# Side-chain substitutions in a minibinder against a Smr/MutS family protein

A lone tryptophan in a helix is the most distinctive residue of this site, which also spans strands and loops rich in arginine. The target is a Smr/MutS family protein from an unclassified *Acidocella*, possibly a single domain of it. All structures and binding effects described here were computed, and none was measured.

Target sequence: ALEGAPAGLDKATWAKFRTQKIRAEARLDLHGHTATHAHAEVRRFLEAAHDLHMRCVEIITGQGEVIARELPHWLNAPGLRPLILAISHPHARNRGAVRVLLRRIRA

Starting binder, 79 residues: DEYEFIFIDKLYPENPEYFEAFIEFYRENGRSEKGPRIGRNEFGQPVIYFEDEEDLEEAMELFLIFDELVEELLEEEEQ

Computed backbone of the complex, before any changes:
């Protein structure tokens, strides 16, 4: 299905794309939230970010271990999973942060 | 500790070739000489592990480029 994908692009085109730096276009900070409120906020945040064509956002779970433990399950649920391409944990230990790469909206 | 890049893409597991194509794209275009360590998480999703944040950030950047190119190819096939 992906045979013949990008390997054919010339080096100048790839060099141009490789210099783009990725940045979170929005951040949601869940410090101080209950798990119930955090879940609702995450859903609303990701739906809004996707509707606005954002490709990378960040969710900060804070030091509350319940939210950090539950977040992967929320992201994998049927309501949100279709919006998500990938997740990364760039600062997992000290503040609990997750970056979420969002599915492209096709024109 | 290791940094994790977890693939949730809706095409996986129905199209494992997407992940494999990204890994080849990463090898051809990444700046790191270290091969990535690949595993699976508790949800069965592929995970790439990196020892430093700069490699993780590069992989995230390359993945978004890769995904845009795949989407362009899929759009062309629909026409």
């Amino acid at each position: 299905a992906l045979e013949g994908a990008p390997a054919g692009l010339d080096k100048a085109t790839w060099a141009k794309f490789r210099t783009q730096k990725i940045r979170a276009e929005a951040r949601l900070d869940l410090h101080g939230h209950t798990a119930t409120h955090a879940h609702a906020e995450v859903r609303r945040f990701l739906e809004a970010a996707h509707d606005l064509h954002m490709r990378c956002v960040e969710i900060i779970t804070g030091q509350g271990e319940v939210i950090a433990r539950e977040l992967p399950h929320w992201l994998n649920a049927p309501g949100l999973r279709p919006l998500i391409l990938a997740i990364s944990h760039p600062h997992a230990r000290n503040r609990g942060a997750v970056r979420v790469l969002l599915r492209r909206i096709r024109a | 500790d290791e940094y994790e890049f977890i693939f949730i893409d809706k095409l996986y597991p129905e199209n494992p070739e997407y992940f494999e194509a990204f890994i080849e794209f990463y090898r051809e275009n990444g700046r790191s000489e270290k091969g990535p360590r690949i595993g699976r998480n508790e949800f069965g999703q592929p995970v790439i592990y990196f020892e430093d944040e700069e490699d993780l950030e590069e992989a995230m950047e390359l993945f978004l480029i890769f995904d845009e190119l795949v989407e362009e190819l899929l759009e062309e096939e629909e026409q």

The binder's first strand paired with the target strand around I87 and H89, while its third helix laid hydrophobic side chains on the target and offered acidic ones to the arginines. Substitutions always refer to the binder, and each trial was built on the best design so far.

## Trial 1: I8L+F25Y+Q45E+D67E

Binder I8 packed against target R81, I84 and I87, and F25 against W14. Q45 hydrogen-bonded to target N76, and D67 formed a salt bridge with R55. Carrying all four substitutions, the binder was predicted to be far weaker than the starting design. L8 lost target R81, which paired with E45, while Y25 moved to target P6 and E67 kept its bridge. Lost packing may have contributed, but no substitution was isolated here.

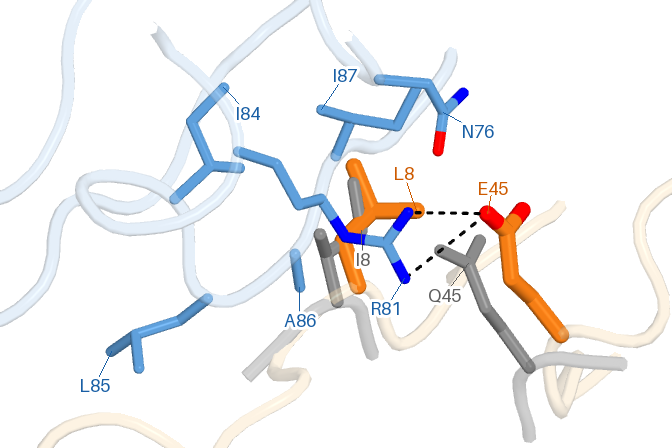
I8L and Q45E near target N76, R81 and I84 to I87, with old side chains gray, new ones orange and target residues blue. Only one of the repeated predictions is pictured each time, with dashes for its possible hydrogen bonds; a bond that most other predictions lack is treated as absent in the text.

## Trial 2: R31N+Q45L+L64W+L73R

Binder R31 lay near the like-charged target R18, Q45 bonded to N76, L64 rested on R55 and L101, and L73 grazed P6. The variant was predicted to bind less strongly. N31 made no steady contact, W64 added target I22, and R73 reached the backbone of target G4. L45 touched N76 but could not hydrogen-bond through its side chain, a loss that may have outweighed these gains.

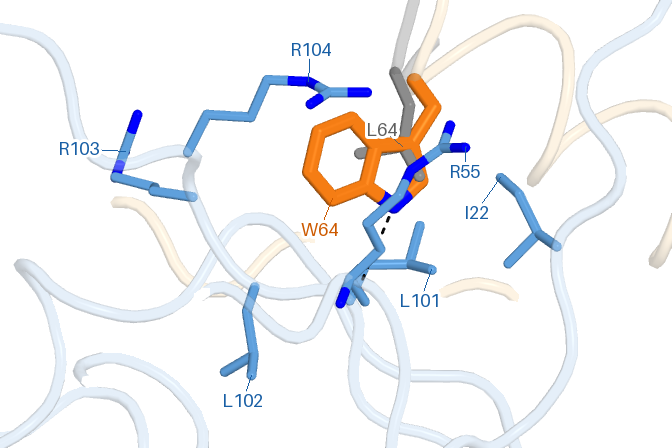
L64W with target I22, R55 and L101 to R104.

## Trial 3: Q45F+E61D

Binder Q45 bonded to target N76, while E61, in helix 3, packed against target K21 and I22 and bonded to the I22 backbone. The binder with Q45F+E61D was expected to bind less avidly than the starting design. D61 preserved its contacts, whereas F45 merely leaned on N76. The missing hydrogen bond was again a plausible cause.

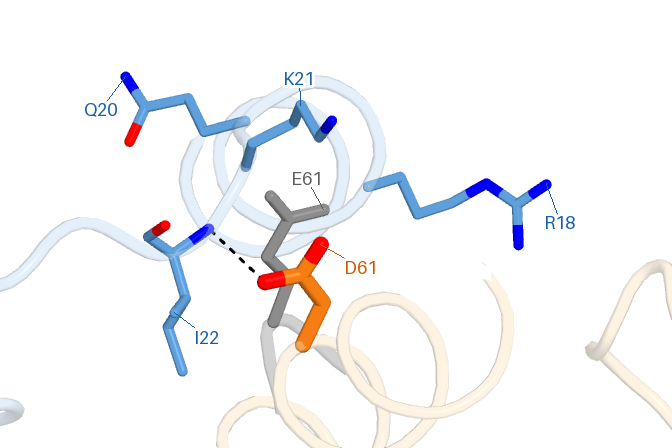
E61D with target R18, Q20, K21 and I22.

## Trial 4: Q45E

This substitution changed only the strand 3 amide that bonded to target N76. With Q45E made, predicted binding was far poorer. The contacts did not explain this, since E45 kept the bond and added a salt bridge to target R81. Stripping water from a carboxylate may have cost more than the bridge returned.

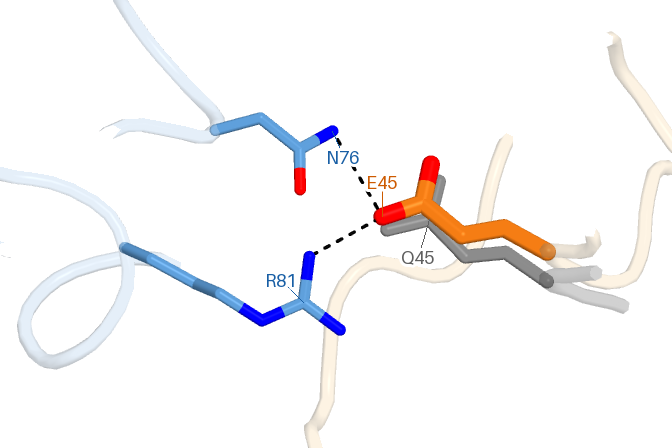
Q45E with target N76 and R81.

## Trial 5: F5Y+I8M+E57K+L62R

Binder F5 sat on target A86 and L101, and I8 on R81, I84 and I87. In helix 3, E57 brushed target I22 and R99, while L62 had no steady partner. Carrying these substitutions, the binder was predicted to be much weaker than the starting design. No reliable model of the complex emerged, so new contacts could not be assigned. Altering two hydrophobic contacts while adding positive charge opposite a basic surface may have been too disruptive.

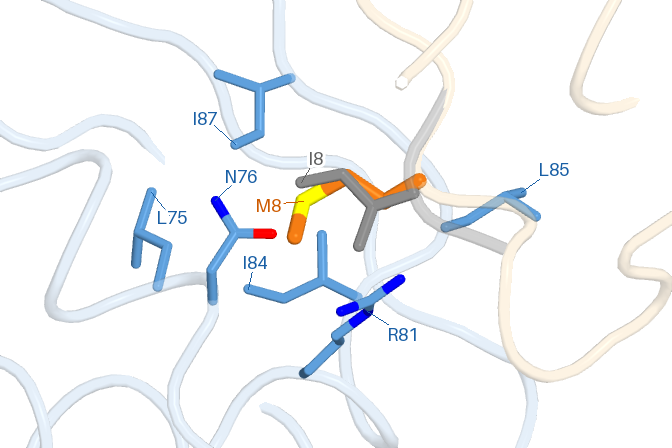
I8M with target L75, N76, R81, I84, L85 and I87.

## Trial 6: E61R+E68P

In helix 3, binder E61 contacted target K21 and I22, and E68 paired with R55. The E61R+E68P variant was predicted to bind less strongly. R61 bonded to the backbone of target R18 and Q20, but P68 hardly reached R55, and binder E75 and E78 lost their salt bridges. Proline, which lacks a backbone NH, may have distorted the helix.

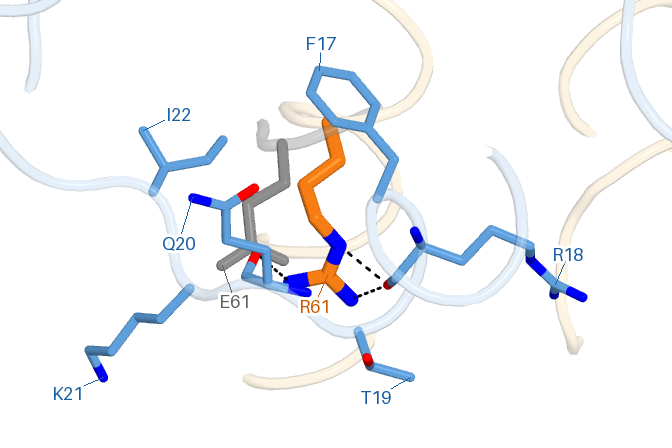
E61R with target F17 to I22.

## Trial 7: F5W

Binder F5, in the paired strand, packed against target A86 and L101. The binder with F5W was expected to bind far less avidly than the starting design. W5 kept A86 but traded L101 for S88. The larger indole apparently fitted poorly over this hydrophobic patch.

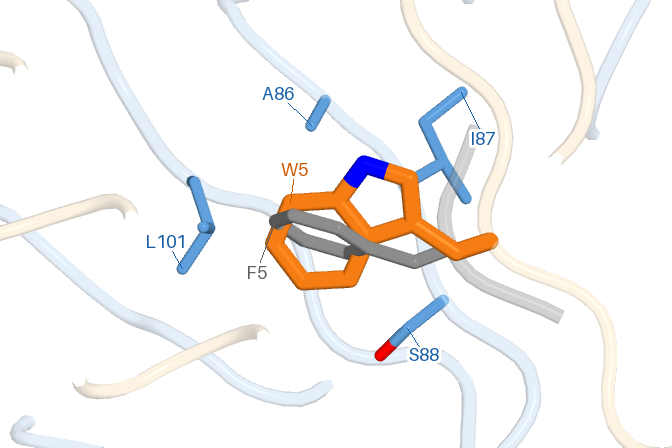
F5W with target A86, I87, S88 and L101.

## Trial 8: I6V+E72D

Binder I6 made a backbone hydrogen bond with target I87, and E72, in helix 3, only skimmed R104. With I6V+E72D made, predicted binding was better, and both substitutions were carried forward. V6 preserved the strand pairing and touched target H89, while D72 formed a salt bridge with R104. Valine suits strands and aspartate complemented the arginine, so either could have helped.

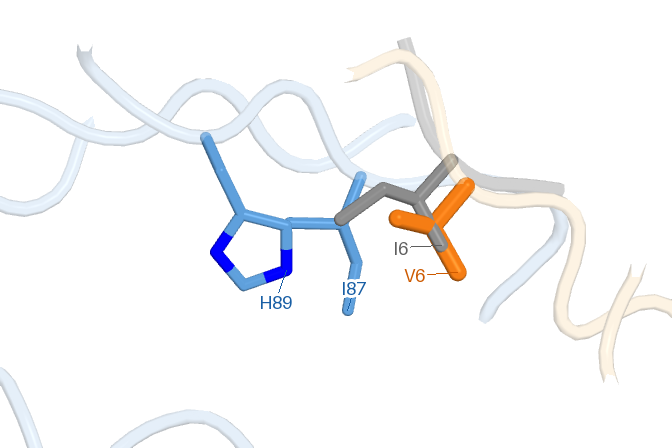
I6V with target I87 and H89.

## Trial 9: E68D

In the updated design, binder E68 bridged target R55 and R104 and also packed against R104. Carrying E68D, the binder was predicted to be stronger than the best design so far, and the substitution was retained. D68 kept both salt bridges without the packing. No contact was gained, but the shorter side chain may have given up less flexibility on binding.

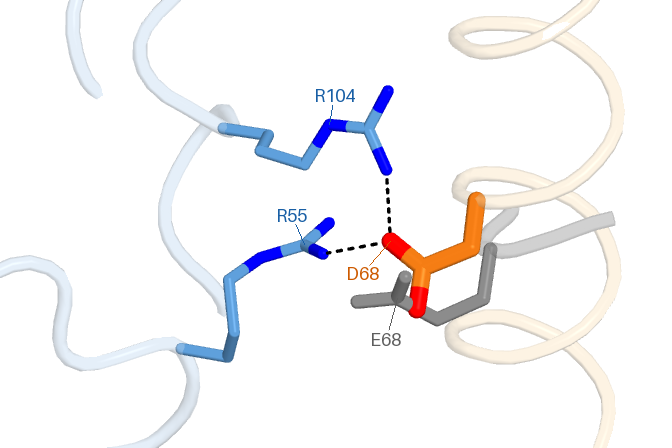
E68D with target R55 and R104.

## Trial 10: E4K+L62F+L69F+L73A

Binder E4 paired with the backbone of target H89 and formed a salt bridge with R95. L62, L69 and L73 touched target W14, P6 and A5, respectively. The variant was predicted to bind less strongly. Both phenylalanines widened their packing to include target L9, and A73 lost contact. K4 kept the backbone bond but placed a positive charge beside R95, and that repulsion may have outweighed the added packing.

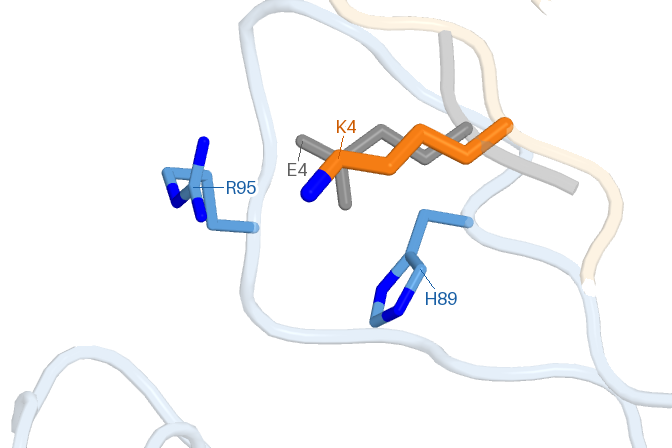
E4K with target H89 and R95.

## Trial 11: F5Y

Binder F5 now lay against target A86, S88 and L101. The binder with F5Y was expected to bind less avidly than the best design so far. Y5 kept A86 and L101, but both it and binder M60 lost S88. Together with F5W, this suggested a snug site that tolerated neither a hydroxyl nor a larger ring well.

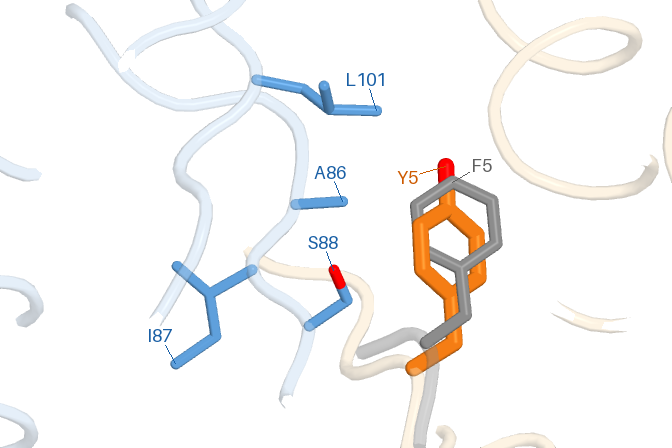
F5Y with target A86, I87, S88 and L101.

## Trial 12: F43S+L56Q+E61D+L74D

Binder F43, in a loop, covered target P72, H73 and N76. L56 rested on target S88, E61 contacted K21 and I22, and L74 grazed R106. With these substitutions made, computed binding was poorer. S43 lost contact, Q56 hydrogen-bonded to S88, D61 kept its partners, and D74 paired with R106. The new polar contacts possibly failed to offset reduced packing, including that of binder M60 against target I22.

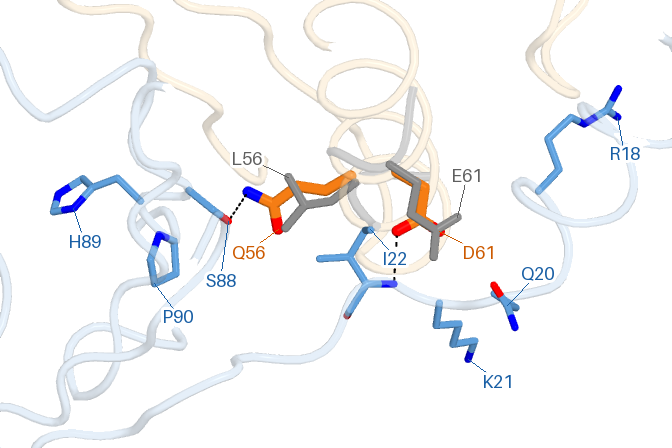
E61D and L56Q with target R18, Q20 to I22 and S88 to P90.

## Trial 13: F63K+E75K

In helix 3, binder F63 packed against target L85 and A86, and E75 paired with R104. Carrying F63K+E75K, the binder was predicted to be far weaker than the best design so far. K63 lay against target L85 and L101, while K75 lost the salt bridge and scarcely touched A107. A charge on the hydrophobic patch and a charge reversal near arginines were both plausible penalties.

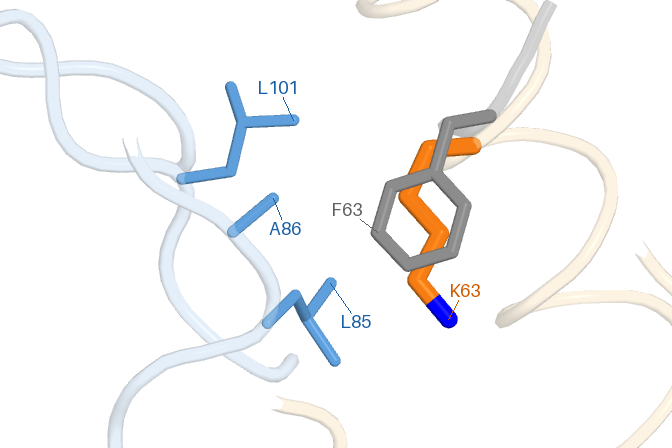
F63K with target L85, A86 and L101.

## Trial 14: N29V+E53D+M60L+D68N

Binder N29 touched target W14, E53 brushed P90, M60 spanned I22, S88, R99 and L101, and D68 bridged R55 and R104. The variant was predicted to bind less strongly. V29 added a backbone hydrogen bond with target R18, and D53 changed little. L60 lost R99 and L101, while N68 turned both salt bridges into hydrogen bonds. Either the shorter reach or the missing charge could have been responsible.

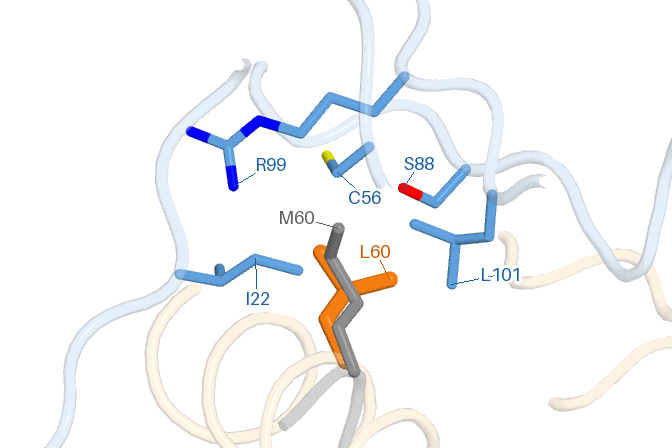
M60L with target I22, C56, S88, R99 and L101.

## Trial 15: F43L+E57P

Binder F43 lay on target P72, H73 and N76, and E57 on I22. The binder with F43L+E57P was expected to bind much less avidly than the best design so far. L43 retained only N76, P57 hardly met I22, and nearby binder M60 lost target S88. Proline may have disturbed helix 3, although the two effects were not separated.

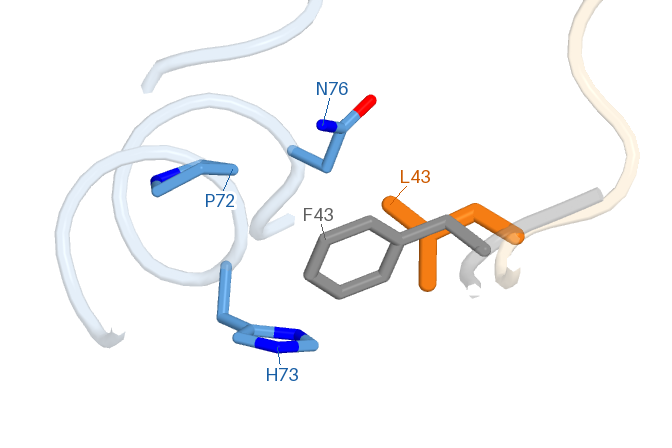
F43L with target P72, H73 and N76.

## Trial 16: F43N

Here the loop ring that covered target P72, H73 and N76 was replaced alone. With F43N made, predicted binding was comparable, and the substitution was not adopted. N43 only grazed N76. The ring therefore seemed dispensable, which pointed toward the accompanying substitutions as causes in trials 12 and 15.

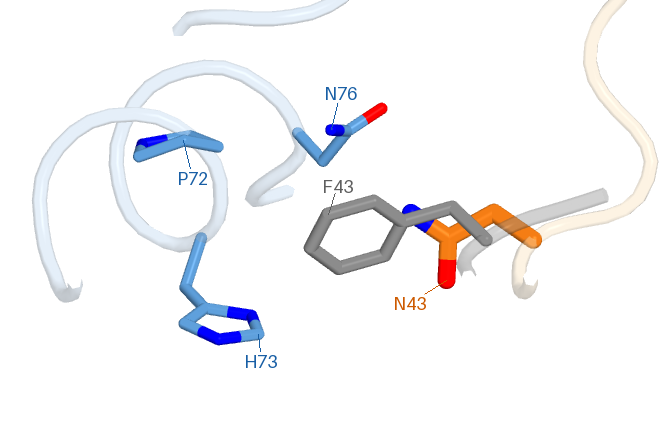
F43N with target P72, H73 and N76.

## Trial 17: N15R+Y18F+E58D+L73Y

Binder N15, in a loop, and Y18, in helix 2, had no steady target partners. E58 formed a salt bridge with target R18, and L73 touched A5. Carrying these substitutions, the binder was predicted to be stronger than the best design so far, and all four were kept. R15, F18 and Y73 made no steady contact, and D58 barely reached R18, so local contacts did not explain the gain. A slight repositioning may have helped, as binder V6 gained packing on target I87, D9 on L85, and E57 paired with R99.

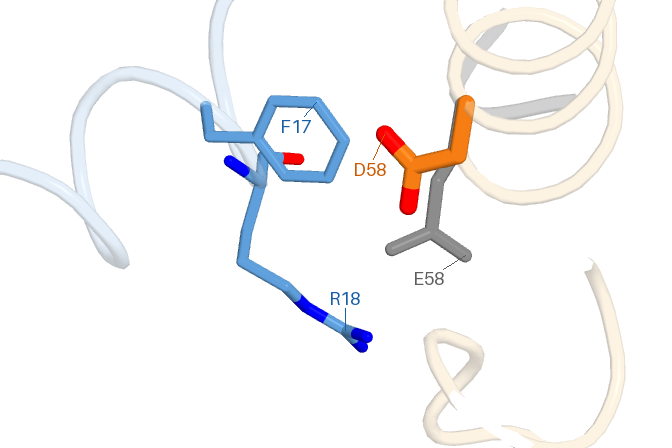
E58D with target F17 and R18.

## The final design and what the target favored

The best design overall carried I6V+N15R+Y18F+E58D+E68D+E72D+L73Y. It had a confidently modelled interface and was predicted to bind far better than the start.

Final binder sequence: DEYEFVFIDKLYPERPEFFEAFIEFYRENGRSEKGPRIGRNEFGQPVIYFEDEEDLEDAMELFLIFDDLVEDYLEEEEQ

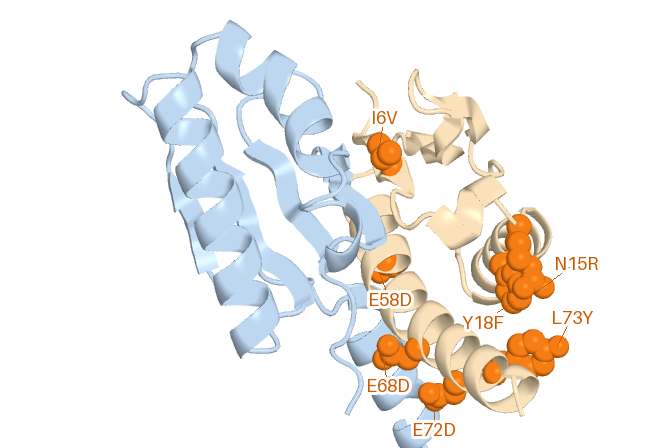
The whole final complex, with the target pale blue, the binder pale orange and side chains that differ from the start as orange spheres.

The predictions favored backbone pairing of binder E4, V6, I8 and D9 with target H89, I87 and L85, backed by hydrophobic packing. Phenylalanine suited binder position 5, over target A86 and L101, and neutral glutamine suited position 45, beside N76. Binder I8, M60, F63 and L64 also appeared worth keeping, although they were changed only in combinations. The ring at binder position 43 was optional, and steady contact with target W14 was absent from the final design.

Around this core, the predictions favored acids facing the target's arginines: aspartate at binder position 68 for R55 and R104, supported by D72 for R104, E4 for R95 and E57 for R99. They disfavored tyrosine or tryptophan at binder position 5 and glutamate at 45. On less direct evidence, they also argued against proline in helix 3, charge on the hydrophobic patch, and lysine in place of the arginine-facing acids.